Biochemist: The target site is built around a proline in a loop just past a helix. What are the two molecules?

Structural biologist: The target is an antibiotic biosynthesis monooxygenase family protein from Hyphomicrobiales: MQCIAAKEQTREVATEVTVINKFAISPEAIDAFLAEFRAHRDLLAAQPGFLDGALYRKVDGPGRFTIVNLARWGSVEALRSARDALVRAYAARGEDPSSAYRRLGVEADLATYQALESY

The starting binder is a nanobody, numbered sequentially along its chain: QVQLVESGGGLVQAGGSLRLSCAASGINDGIYVAGWYRQAPGKERELVAGINLRLGITYYADSVKGRFTISRDNAKNTVYLQMNSLKPEDTAVYYCAAQLRRNRGTVYWGQGTQVTVSS

Structure prediction before any mutation:
């Protein structure tokens, strides 16, 4: 049984993950979206475990998402901890982190990825 | 061997001030992101303040906004938490956590320093 072989000596290196969140946003809502996004980013990026991030605007192509955010984290555990802090901060005001996005009609594709390879 | 060393805790009367320090030792690298957490008896550990030194952004929990300030020294190996207008509910063990610039995938933690605010 692998629980007997709990491997203190094989402590695994934490694996980086990349959050790739894609947003479909009407032109009228972009400024309000960016304000709310920056509030989320400021909380998340100031927490241990955050590596870096980038925000992209679509300039060409038939895809439906207008804005994409990439954020790298040192581990899924660090990301989860940071997201819990975000949820608690909003709950203290009777809200959740997605409340403003829903009011703005933003559609989101939210997922976290691990790199398969770099080239 | 990397260690975070906290100092500056102690006993103080309500309304008083303390300054916590967190120094990274055993390395020749700078701090990238740092945070101060606290845990009172019977409560979950909570993020109090965070700083991303590359982006120059800070985060504060609502309960400490306007009273606490996170900052760093010019060498970027020491992070501070200035705590003003202290209240009995600020009583907790305060923990420093940090990522270093060249090894962002690892979050280091200090052993904690007690802050006790008497009424």

All structures and binding changes here are computed, and none has been checked by experiment.

Biochemist: That proline is target P48. What does V33S, in the binder's CDR1, do?

Structural biologist: V33 rests against target A46, Q47 and P48. The mutant is predicted to bind far more weakly than the starting design, with no reliable placement on the target. Serine is smaller and polar, so it probably covers this largely nonpolar turn poorly.

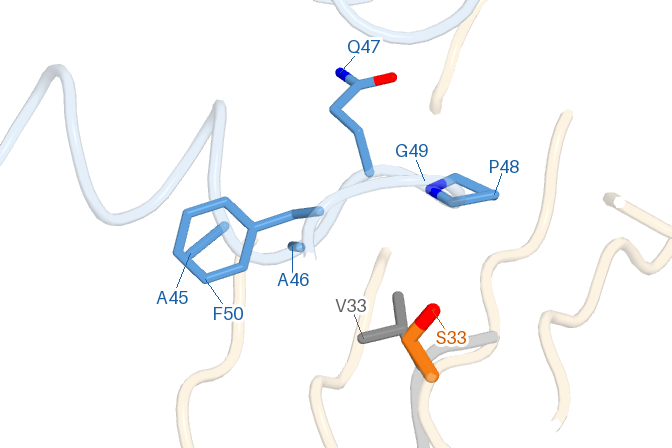
Binder mutation V33S beside target A46, Q47 and P48, with the old side chain gray, the new one orange and target residues blue. Only one of the repeated predictions is pictured each time, with dashes for its possible hydrogen bonds; the description keeps to bonds found in a majority of the models.

Biochemist: What about Y32M/N52Y/R54V?

Structural biologist: Y32 lies against target L51 and hydrogen-bonds to its backbone. In CDR2, N52 bonds to the backbone of target A45, and R54 grazes target D52. Predicted binding is much weaker, and the complex is uncertain. Losing those hydrogen bonds could matter, but the mutations cannot be judged separately.

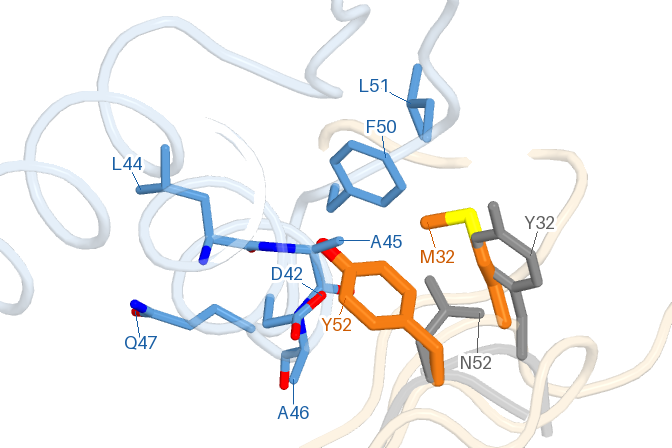
N52Y and Y32M, laid onto the earlier pose, near target A45, F50 and L51.

Biochemist: And G50S/N52G/A97S?

Structural biologist: Besides N52's bond to target A45, binder G50 brushes target A46, and A97 in CDR3 brushes P48. This variant is also predicted to bind far more weakly, without a dependable pose. Glycine has no amide to offer the target backbone, and the serines may crowd close approaches.

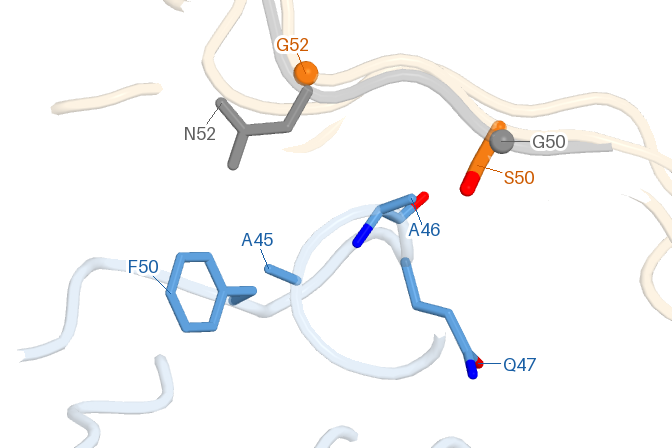
N52G and G50S, laid onto the earlier pose, near target A45 and A46.

Biochemist: How does Y32G/G50S/I51L fare?

Structural biologist: Y32 meets target L51, G50 skims A46, and I51 makes a backbone-to-backbone hydrogen bond with A46. Much weaker binding is predicted, with no clear docking. Leucine retains the backbone groups for that bond, so any harm from it would presumably come through shape.

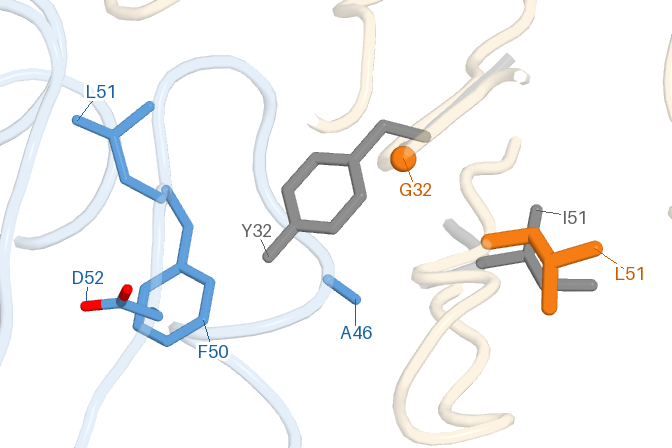
Y32G and I51L with target A46, F50 and L51.

Biochemist: What happens with I51Y/I57Y?

Structural biologist: I51 has its backbone bond, while I57, also in CDR2, leans on D42 and A45 of the target helix. The pair is predicted to bind far more weakly and finds no convincing position. The aromatic rings may be too bulky for CDR2 to lie close against the helix.

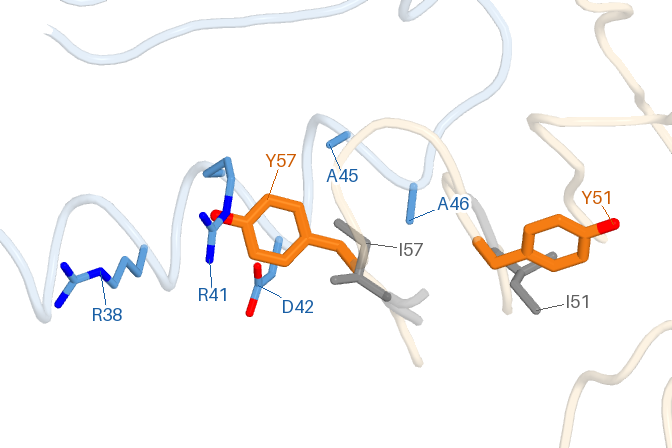
I57Y and I51Y, laid onto the earlier pose, near target D42, A45 and A46.

Biochemist: And V33M/Q99W?

Structural biologist: V33 covers the turn at target P48. Q99, in CDR3, contacts P48 and G49 and hydrogen-bonds to the backbone of G49 and F50. Again the prediction is far weaker binding, with an unresolved pose. Both replacements are larger, and tryptophan lacks the amide, so crowding and lost bonds are plausible causes.

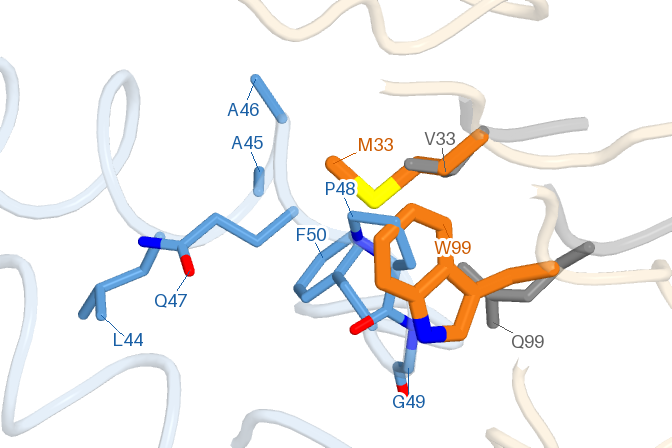
Q99W and V33M, laid onto the earlier pose, near target P48, G49 and F50.

Biochemist: What does Q99D/G105S do?

Structural biologist: Q99 bonds to that loop, and G105, further along CDR3, lightly touches target A14 and L51. This one is predicted to bind more weakly, and its placement is doubtful. Aspartate cannot donate a hydrogen bond to a backbone carbonyl as an amide can, though the serine may share the blame.

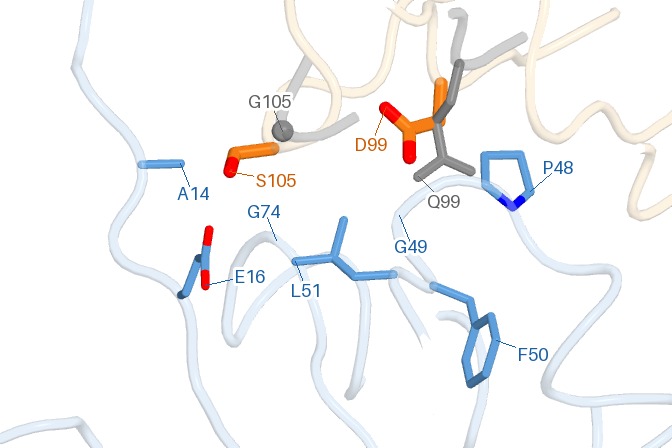
Q99D and G105S with target A14, G49, F50 and L51.

Biochemist: What about Y32W alone?

Structural biologist: Y32 has its packing and backbone bond with target L51. With tryptophan, the design is predicted to bind about as tightly as before, so the starting design remains the current lead. W32 only grazes target F50 and L51, which suggests the tyrosine's bond is dispensable.

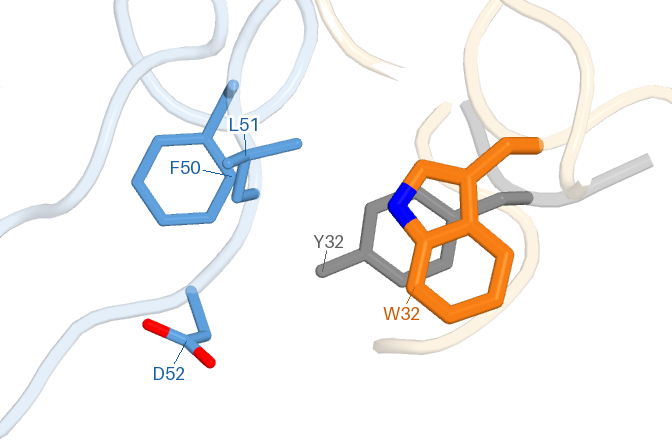
Y32W beside target F50, L51 and D52.

Biochemist: And L100F, in CDR3?

Structural biologist: L100 has no persistent contact with the target. The mutant is predicted to bind far more tightly and becomes the current lead. F100 makes no lasting contact either, so the interface doesn't explain the gain. The ring might steady CDR3, but that is conjecture.

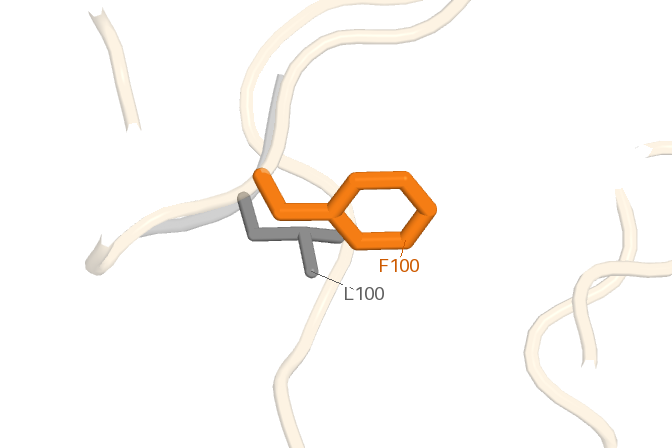
L100F, with no target residue near enough to draw.

Biochemist: With F100 carried forward, what does V33G do?

Structural biologist: V33 still sits against target A46, Q47 and P48. Binding is predicted to be much weaker than for the current lead, with no trustworthy pose. As with serine, removing valine's bulk probably leaves a gap in this arrangement.

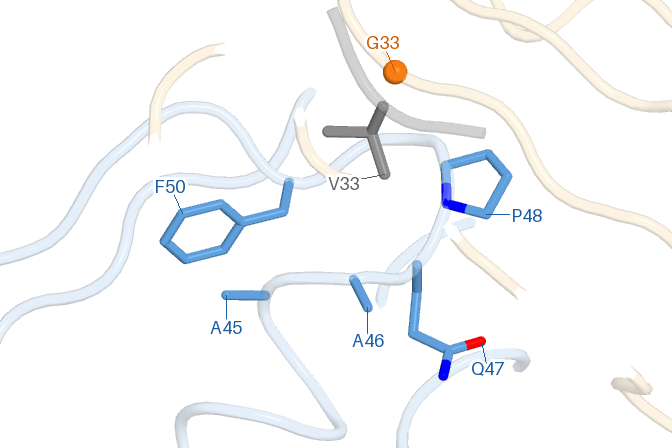
V33G beside target A46, Q47 and P48.

Biochemist: How about L55E/Q99N/R101P?

Structural biologist: L55, in CDR2, skims target A45 and F50, Q99 holds the P48 loop, and R101, in CDR3, has no regular partner. The variant is predicted to bind more weakly. N99 keeps P48 and the bond to F50 but loses G49, perhaps through its shorter reach. Neither E55 nor P101 engages the target consistently.

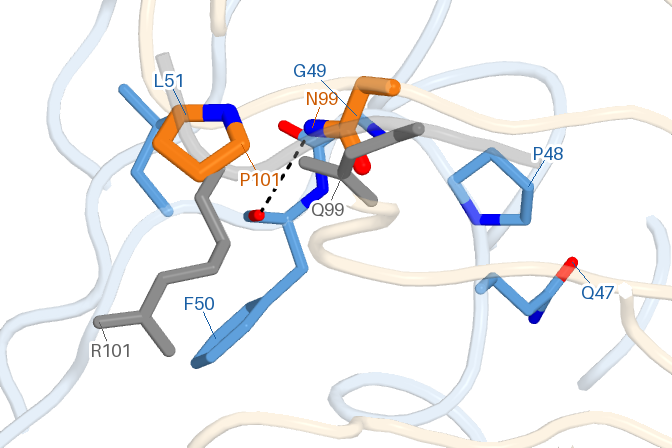
Q99N and R101P with target P48, G49 and F50.

Biochemist: And L55E by itself?

Structural biologist: The leucine has only that light contact with target A45 and F50. Yet far weaker binding is predicted, and the docking becomes unreliable. A charge may be unwelcome near those nonpolar residues in this setting, though so slight a contact hardly explains the size of the loss.

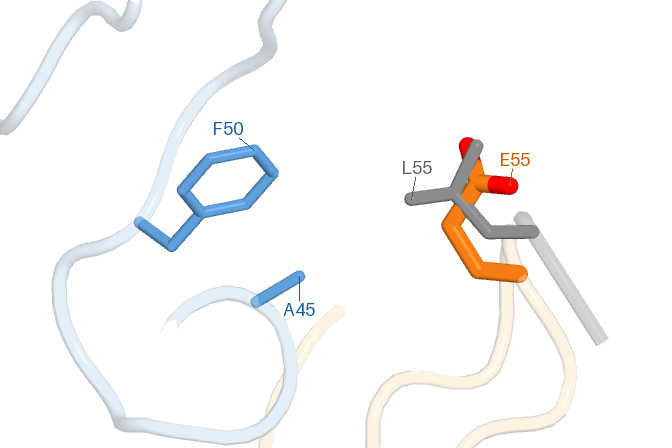
L55E near target A45 and F50.

Biochemist: What does V33G/L55E/Q99N give?

Structural biologist: It replaces the valine on target A46 through P48, the leucine near A45 and F50, and the glutamine bonded to G49 and F50. Together they are predicted to bind more tightly, making this the current lead. The pose shifts. G33 just brushes P48, N99 rests on it, E55 has no stable contact, and the backbone of binder G105 gains a hydrogen bond to target S75. Binder L47 leaves target A85, I57 leaves D42, and the salt bridge from binder D62 to target R93 breaks.

V33G and L55E were each damaging alone, so the effects are not additive. Smaller side chains at 33 and 99 may together let the binder settle differently over the proline.

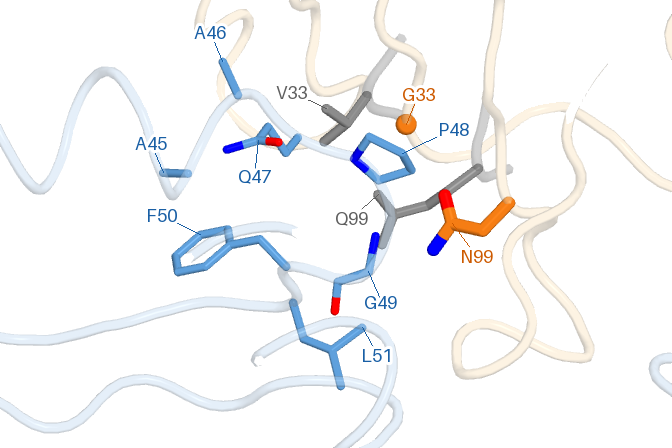
Q99N and V33G around target P48, G49 and F50.

Biochemist: From that design, what does G105A do?

Structural biologist: G105 now supplies the backbone bond to target S75. Alanine there is predicted to bind much more weakly, with no well-defined complex. The added methyl may clash, or disfavor a backbone shape that glycine adopts easily.

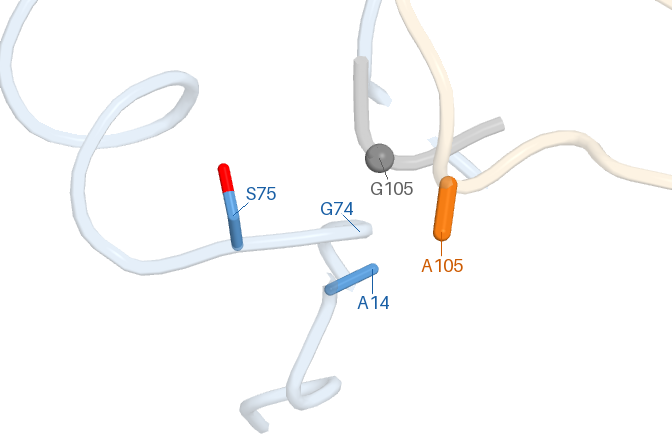
G105A near target A14, G74 and S75.

Biochemist: And R54L/Y59Q?

Structural biologist: R54 grazes target L51 and D52, while Y59, in CDR2, lies on D42 and L43 of the helix. The prediction is much weaker binding and an uncertain pose. Losing the ring's broad surface seems a likely cause, but the arginine's contribution is not isolated.

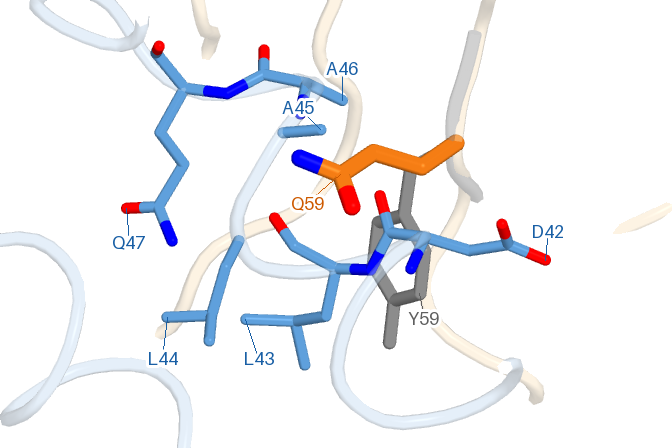
Y59Q, laid onto the earlier pose, near target D42 and L43.

Biochemist: What about Y32L/R101P?

Structural biologist: In the current lead, Y32 only skims target F50 and L51, and R101 has no steady partner. This variant is predicted to bind more tightly, and both mutations are kept. Neither new residue holds the target, but CDR2 gains contacts: N52 presses on target A46 and bonds to the backbone of Q47, and L53 meets target L51. A smaller residue at 32 might give CDR2 room, and proline might stiffen CDR3, but neither can take sole credit.

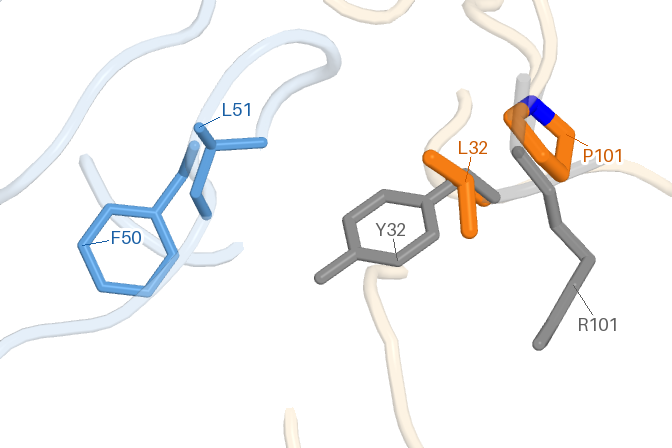
Y32L and R101P near target F50 and L51.

Biochemist: Which design is best overall?

Structural biologist: That one, carrying Y32L/V33G/L55E/Q99N/L100F/R101P. It is predicted to bind far more tightly than the start, with a confidently modeled interface: QVQLVESGGGLVQAGGSLRLSCAASGINDGILGAGWYRQAPGKERELVAGINLREGITYYADSVKGRFTISRDNAKNTVYLQMNSLKPEDTAVYYCAANFPRNRGTVYWGQGTQVTVSS

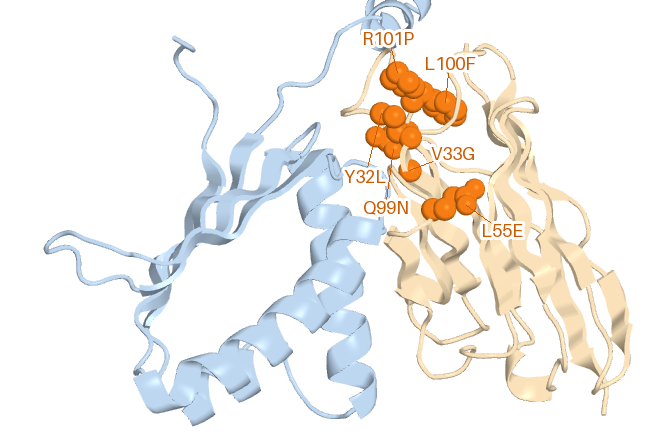
The final complex, with the target pale blue, the binder pale orange and the side chains that differ from the start as orange spheres.

Biochemist: So what does this target want from a binder?

Structural biologist: The predictions favor a close fit to its helix end and proline loop, with hydrogen bonds to exposed backbone. Binder I51 bonds to target A46 through its own backbone, N52's amide to A45, Q47 and F50, and N99's amide to G49. Nonpolar or aromatic side chains surround these bonds: binder L47 and Y59 on target L43, I57 on A45 and A46, L53 on F50 and L51, and V107 on P48 and A78.

Polar contacts complete the edges. Binder Y37 bonds to target Q47 and G105 to S75, while binder E44, D62 and R104 form salt bridges with target R88, R93 and E16. The D62 bridge is thus present again. Binder R45 and R104 do sit near like charges, target R88 and R72.

The predictions also favor phenylalanine at binder position 100, despite its lack of contact, and glycine at 105. They disfavor combinations that add bulk at 51 and 57 or at 33 and 99, or that remove N52 or Y59. Avoid taking G33 or E55 alone, since their predicted benefit appears only together and alongside N99.